# Reshaping a nanobody against a Roadblock/LAMTOR2 domain

A glutamine on a helix near the N-terminus marks this binding site, which also takes in a neighbouring strand, a second helix and the C-terminal tail. The target is a Roadblock/LAMTOR2 domain-containing protein from the fungal family Dimargaritaceae, possibly just one domain of it. All structures and outcomes here are predictions from a structural model, unverified by experiment.

Target: MLQQNTLVKVLNQALSGGVDTVVLFNRKGEVHTSVSNHPDSIQHGAIVSTILSQSCNILVDEFHQNALKENLQYSILIFEEGKVGIALAGRGVIGLMASMDTPTGNLRLKLKSLQKHLQEPLDTVDPELF

Starting nanobody: DVQLVESGGGLVQPGGSLRLSCAASGRPLIFSPMGWFRQAPGKAREFVVAITWDGKTKDAVSLEGRFTISRDNAKNTVYLQINSLRPEDTAVYYCASSAINSVRYIERYPDDLYWGQGTLVTVSS

Computed backbone of the complex, before any changes:
Amino acid sequence: MLQQNTLVKVLNQALSGGVDTVVLFNRKGEVHTSVSNHPDSIQHGAIVSTILSQSCNILVDEFHQNALKENLQYSILIFEEGKVGIALAGRGVIGLMASMDTPTGNLRLKLKSLQKHLQEPLDTVDPELF
Amino acid sequence: DVQLVESGGGLVQPGGSLRLSCAASGRPLIFSPMGWFRQAPGKAREFVVAITWDGKTKDAVSLEGRFTISRDNAKNTVYLQINSLRPEDTAVYYCASSAINSVRYIERYPDDLYWGQGTLVTVSS
């Protein structure tokens, strides 16, 4: 089982270079774990939850349609408020929130790094906790 | 680092009510669950009740619904309302939190949680 301190350390490594929030969801779009550097994290959390949950729902449907291909690794969505990166990892979904001036390549690299570190732990997570 | 500070403990008479508070500070944790445990003298710490960030709750069945949890996310604070207090409710009450947004995680893995220092509730006539 993935201990919370190890998980938080892994997620915190992505909080740089314009990324201010990382959220880990289950496949139903429910939040499992999150980290954020945003100064108004309570109000920011409500907004981020809405954007990432809606984006997760859309992308999970597209991932299912491409399951036989196994080629869809991530998606980046651009909004007026910033950029969102979403990727599958094991039974979970990783969401990143970043500023508009964050290079898209930085989001891709962070998503791939998080996928690498979280794939196996999230494949084996207790379904009752996830 | 997460810091949890409980308050509101004190001496109350049987049948009374008390509201405990737990303020979280330190790193900004969006989506963090909060929960309450208690430890009576000479006994093991036991789960009381927990609430997720989005309001899902679980309480210990043995407490017969006398303990109600609520939270104010704007203040990053959770409250425990204790009604119909009994002498056996005398204990140190601890606030707990987790980076994992699950009341089951709070209940099942107390050794992995972030803990407050506790606030004493004494129920005596």

Numbering is sequential along each chain, without an antibody scheme. Each trial makes substitutions in the template, the best nanobody so far, and is judged against it.

## Serine 98 to glutamine

Ser98, in the nanobody's CDR3, hydrogen-bonds to target Gln4. With glutamine here, the modelled interface deteriorates. No reliable pose emerges, but the longer side chain may overshoot a partner that serine just reaches.

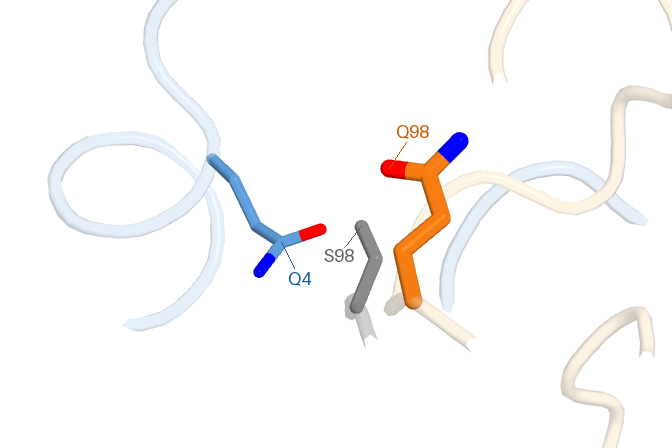
Serine 98 to glutamine beside target Gln4, with the old side chain gray, the new one orange and target residues blue. Dashes in these pictures mark polar contacts in a single prediction; the discussion ignores those that don't recur across predictions.

## Arginine 108 to tryptophan, tyrosine 109 to serine

In CDR3, Arg108 forms a salt bridge with target Glu128, while Tyr109 rests against target Met1 and Leu129. The variant is expected to be a weaker binder. Its placement is uncertain, and losing either the charge or the aromatic ring could be responsible.

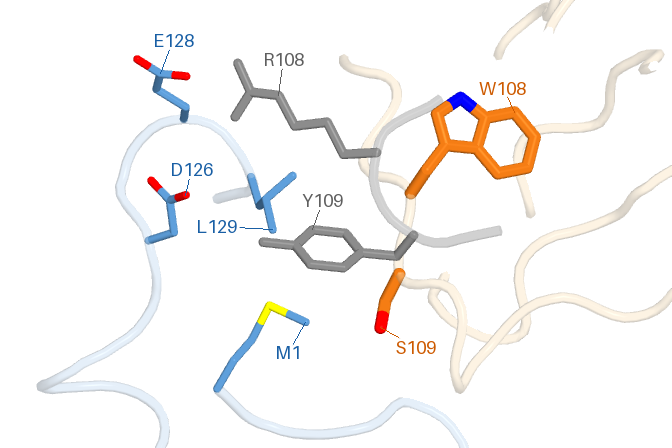
Arginine 108 to tryptophan and tyrosine 109 to serine, overlaid on the template's pose near target Met1, Glu128 and Leu129.

## Aspartate 112 to leucine

Asp112 of CDR3 hydrogen-bonds through its backbone to target Gln4. Leucine makes the modelled interface deteriorate. The model cannot settle on a pose; perhaps aspartate helps position that backbone in a way a greasy side chain cannot.

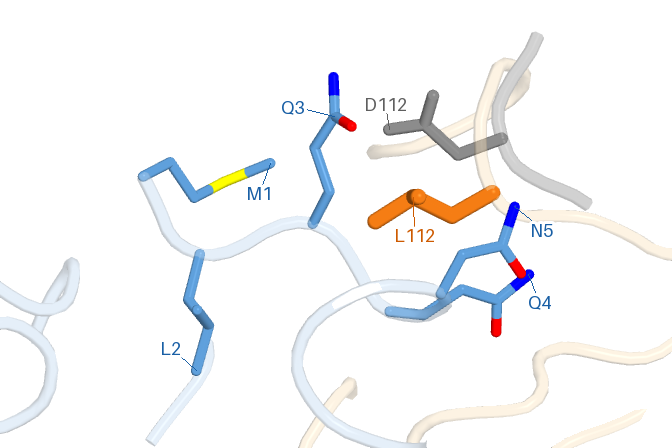
Aspartate 112 to leucine, overlaid on the template's pose near target Gln3, Gln4 and Asn5.

## Tyrosine 114 to glutamine

Tyr114, at the end of CDR3, lies against target Gln4. A weaker binder is expected from this substitution. The new contacts are unresolved, though flexible glutamine plausibly offers less support than a flat ring.

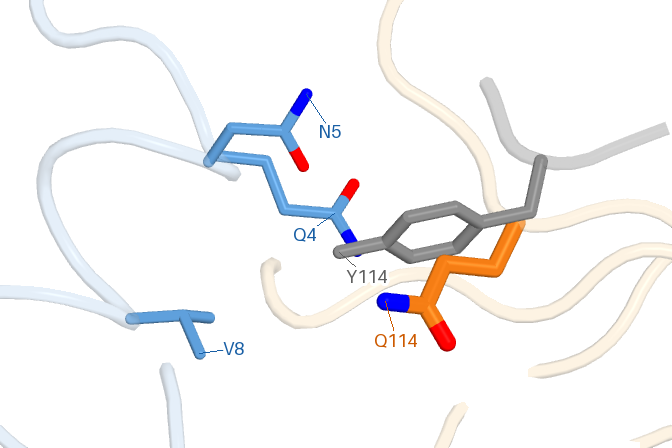
Tyrosine 114 to glutamine near target Gln4, Asn5 and Val8.

## Phenylalanine 31 to asparagine, asparagine 101 to methionine

Phe31 of CDR1 touches target Val23, Val31, Ser34, Gly45 and Ser49. Asn101 of CDR3 packs against target His32 and pairs with it backbone to backbone. Predicted binding is about unchanged, so the template stays. Without a dependable pose, the contacts cannot explain this tolerance.

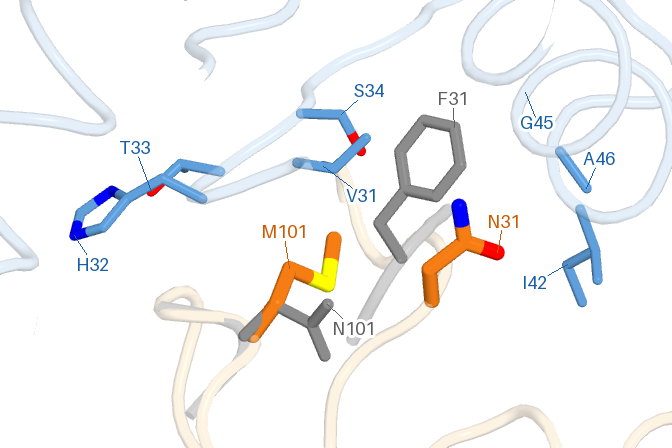
Phenylalanine 31 to asparagine and asparagine 101 to methionine near target Val31, His32, Ser34 and Gly45.

## Arginine 108 to glycine, leucine 113 to isoleucine

The nanobody's Arg108 pairs with target Glu128, and Leu113 only grazes target Gln4. The modelled interface holds about level, and neither substitution is kept. The pose is doubtful, but since glycine cannot form a salt bridge, that bridge may be dispensable.

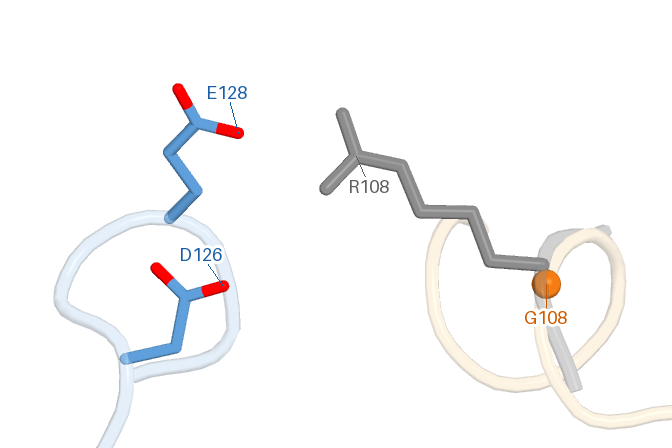
Arginine 108 to glycine near target Asp126 and Glu128.

## Asparagine 101 to tyrosine, serine 102 to arginine

In CDR3, Asn101 sits against target His32, and Ser102 just brushes target Leu129. This pair is expected to give a weaker binder. No trustworthy pose results; both replacements are larger, and either might crowd the site.

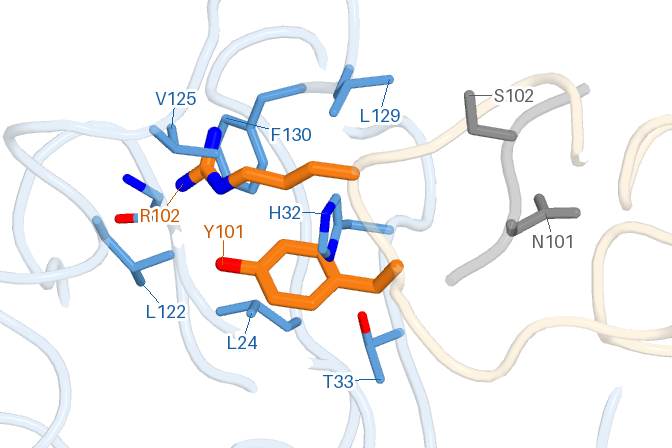
Asparagine 101 to tyrosine and serine 102 to arginine, overlaid on the template's pose near target His32, Leu129 and Phe130.

## Alanine 99 to proline

Ala99 of CDR3 touches target Gln4 and hydrogen-bonds to it through the backbone. The modelled interface deteriorates, with the binding position left unclear. Proline lacks an amide hydrogen and restricts the chain, either of which could disrupt that bond.

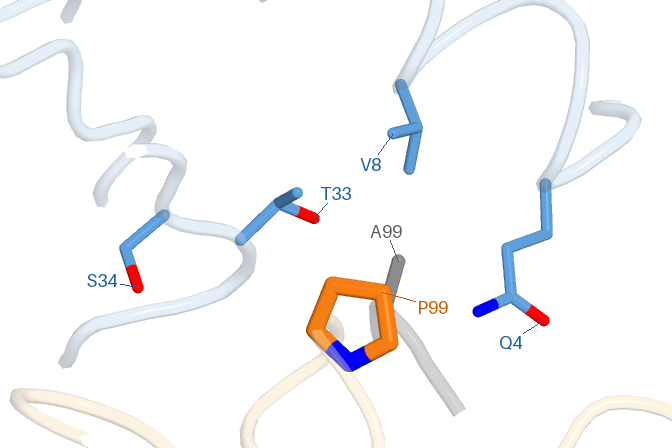
Alanine 99 to proline near target Gln4, Val8 and Thr33.

## Serine 98 to asparagine, isoleucine 100 to glutamine

The nanobody's Ser98 hydrogen-bonds to target Gln4, and Ile100 nestles against target Gln4 and His32. Together the substitutions yield what is expected to be a weaker binder. Its geometry is uncertain. Enlarging residue 98 may again be costly, though the loss of isoleucine's nonpolar packing could matter too.

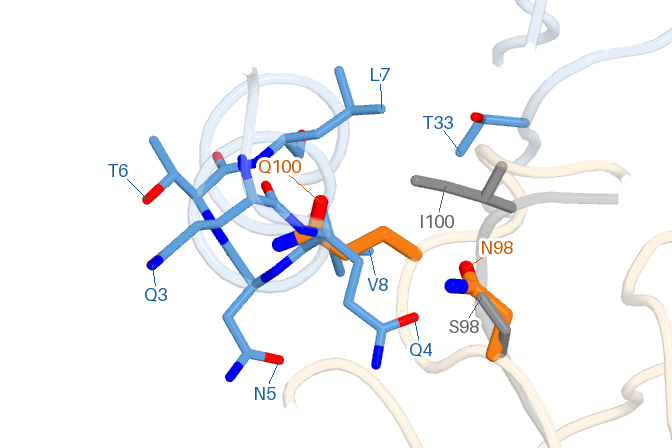
Serine 98 to asparagine and isoleucine 100 to glutamine, overlaid on the template's pose near target Gln4, Val8 and Thr33.

## Serine 102 to arginine

Ser102 of CDR3 makes only glancing contact with target Leu129. With arginine alone, the nanobody is expected to be a far stronger binder, and it becomes the template. Arg102 hydrogen-bonds to the backbone of target Val31 and packs against target His32 and Leu129. Its length and polar tip probably bridge a gap that serine leaves open. This also points to Tyr101 as the liability in the earlier pairing.

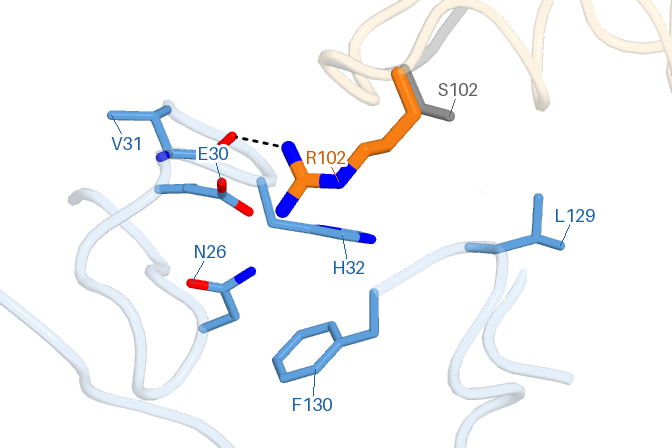
Serine 102 to arginine among target Val31, His32, Leu129 and Phe130.

## Leucine 29 to serine, alanine 99 to proline

Leu29 of CDR1 has no lasting target contact, while Ala99 makes its backbone hydrogen bond to target Gln4. The modelled interface deteriorates. Ser29 hydrogen-bonds to target Ser34, and Pro99 packs against target Gln4 and Val8 but loses the backbone bond. Nanobody Tyr105 gains a hydrogen bond to Gln4 as Tyr114 loses contact with it. Given its earlier showing, proline is the likelier cause.

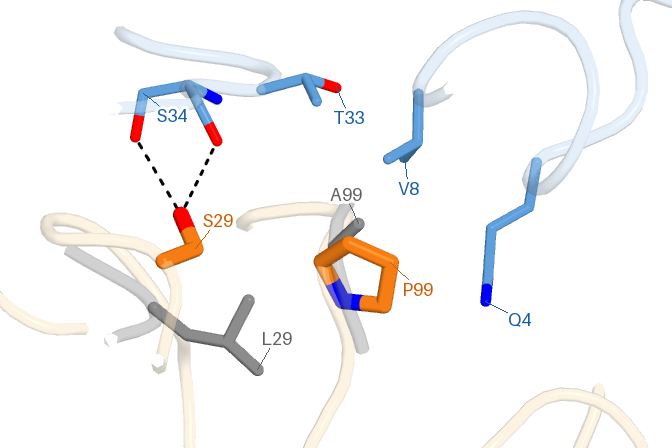
Leucine 29 to serine and alanine 99 to proline near target Gln4, Val8 and Ser34.

## Phenylalanine 31 to histidine, isoleucine 106 to leucine

In this template, Phe31 rests on target Val31, Ser34 and Gly45, and Ile106 of CDR3 makes no consistent contact. The modelled interface improves, and both substitutions carry forward. His31 still packs against Val31 and Ser34, adding hydrogen bonds to Ser34 and the Gly45 backbone, while Leu106 stays off the target. A polar ring may suit this partly polar patch, but neither substitution is tested alone.

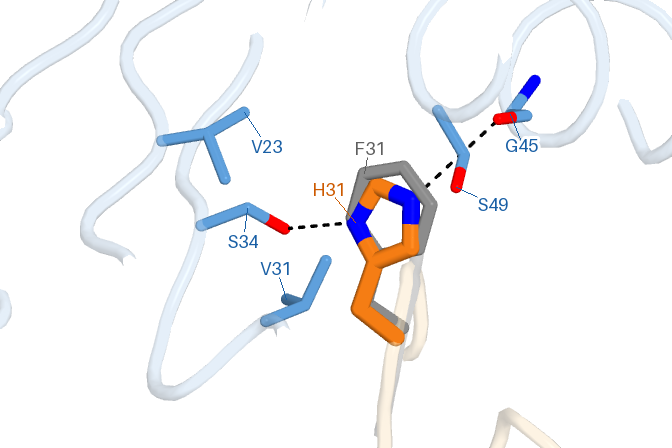
Phenylalanine 31 to histidine among target Val31, Ser34 and Gly45.

## Leucine 29 to serine, proline 33 to alanine

Neither Leu29 nor Pro33 of CDR1 touches the target steadily. The variant is expected to be a stronger binder and takes over as template. Ser29 hydrogen-bonds to the backbone of target Ser34, while Ala33 makes no regular contact. Nanobody His31 gains a backbone bond to Ser34, and Arg102 gains a bond to the target Glu30 backbone while losing its packing against target Phe130. The new hydroxyl, a freer loop, or both may help CDR1 settle against the strand.

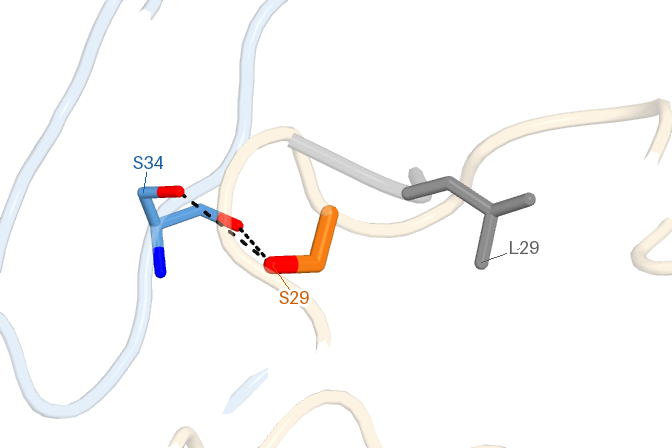
Leucine 29 to serine beside target Ser34, with the previous nanobody overlaid on the new pose.

## Arginine 27 to tryptophan, arginine 102 to histidine

Arg27 of CDR1 skims target Ser41 and Ile42. Arg102 hydrogen-bonds to the backbones of target Glu30, Val31 and Phe130, and packs against His32 and Leu129. Here the modelled interface deteriorates. Trp27 only grazes target Gln4 and Pro39, and His102 bonds to the target Glu128 backbone and touches Leu129. Nanobody Ile30 picks up Pro39, while His31 loses its packing on target Gly45. Histidine seems too short to replace arginine's network, although tryptophan may share the blame.

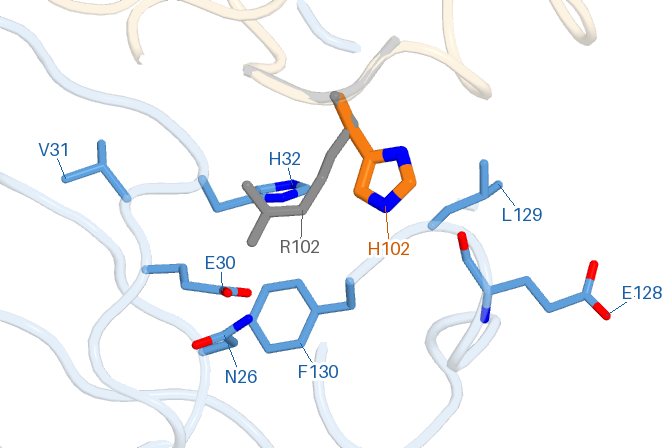
Arginine 102 to histidine among target Glu30, Val31, Glu128, Leu129 and Phe130.

## Histidine 31 to phenylalanine, valine 103 to alanine

His31 packs against target Val31, Ser34 and Gly45 and hydrogen-bonds to the latter two; Val103 of CDR3 has no stable contact. Little change in binding is expected, so the template stands. Phe31 gives up the hydrogen bonds but extends its packing to target Val48 and Ser49, and Ala103 stays clear. Packing may offset the lost bonds, which cautions against crediting histidine alone for the earlier gain.

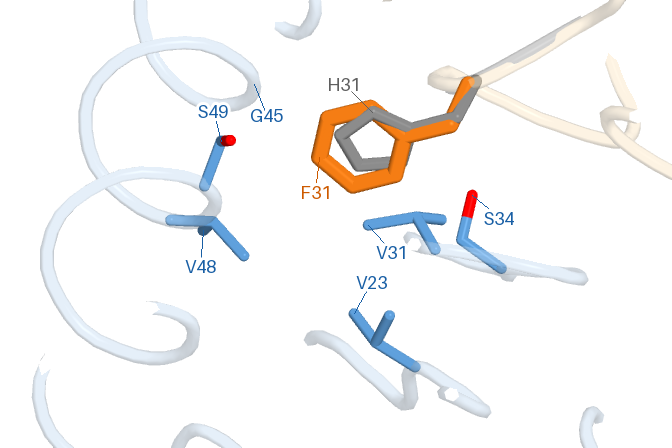
Histidine 31 to phenylalanine among target Val31, Ser34, Gly45, Val48 and Ser49.

## Alanine 99 to serine

The nanobody's Ala99 meets target Gln4 through packing and a backbone hydrogen bond. Serine leaves the modelled interface about as good, and it is not adopted. Ser99 loses the packing but keeps the bond, while Arg102 regains contact with target Phe130. The backbone appears to matter most at position 99.

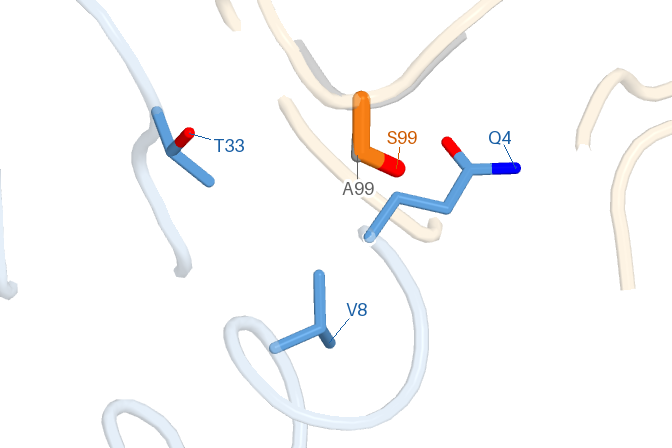
Alanine 99 to serine near target Gln4, Val8 and Thr33.

## What this target wants

The best design carries Ser29, His31, Ala33, Arg102 and Leu106. It is expected to be a far stronger binder than the starting nanobody, and its interface is modelled with confidence.

Final nanobody: DVQLVESGGGLVQPGGSLRLSCAASGRPSIHSAMGWFRQAPGKAREFVVAITWDGKTKDAVSLEGRFTISRDNAKNTVYLQINSLRPEDTAVYYCASSAINRVRYLERYPDDLYWGQGTLVTVSS

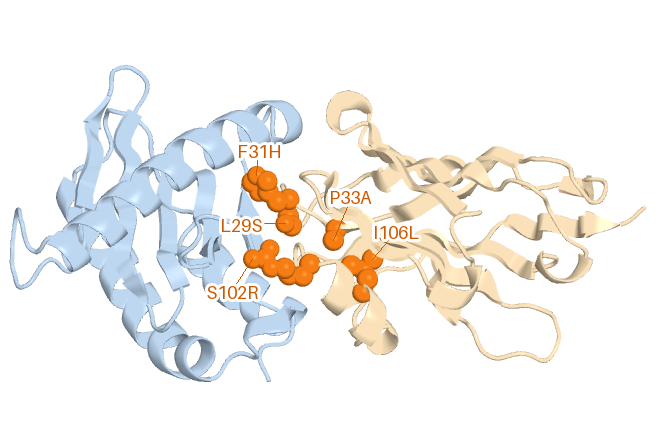
The final complex, with the target pale blue, the nanobody pale orange and side chains that differ from the start as orange spheres.

The predictions most clearly favor arginine at nanobody position 102, long enough to reach backbone groups of target Glu30, Val31 and Phe130 while lying against His32 and Leu129. Around target Gln4, they favor keeping the nanobody's small Ser98, nonpolar Ile100, polar Asp112 and aromatic Tyr114, with alanine or serine at 99 to preserve the backbone bond.

In CDR1, the favored arrangement has Ser29 and Ile30 hydrogen-bonding to target Ser34, with either histidine or phenylalanine at 31 between that strand and the Gly45 helix. Nanobody Trp53 also packs against this helix and Lys56 pairs with target Glu30, though neither is varied. Arg108's salt bridges to the target's acidic tail appear less essential.

The predictions argue against proline at nanobody position 99, glutamine at 98 or 114, leucine at 112 and tyrosine at 101. On the evidence of paired substitutions only, they also discourage shortening Arg102 or stripping the ring from Tyr109.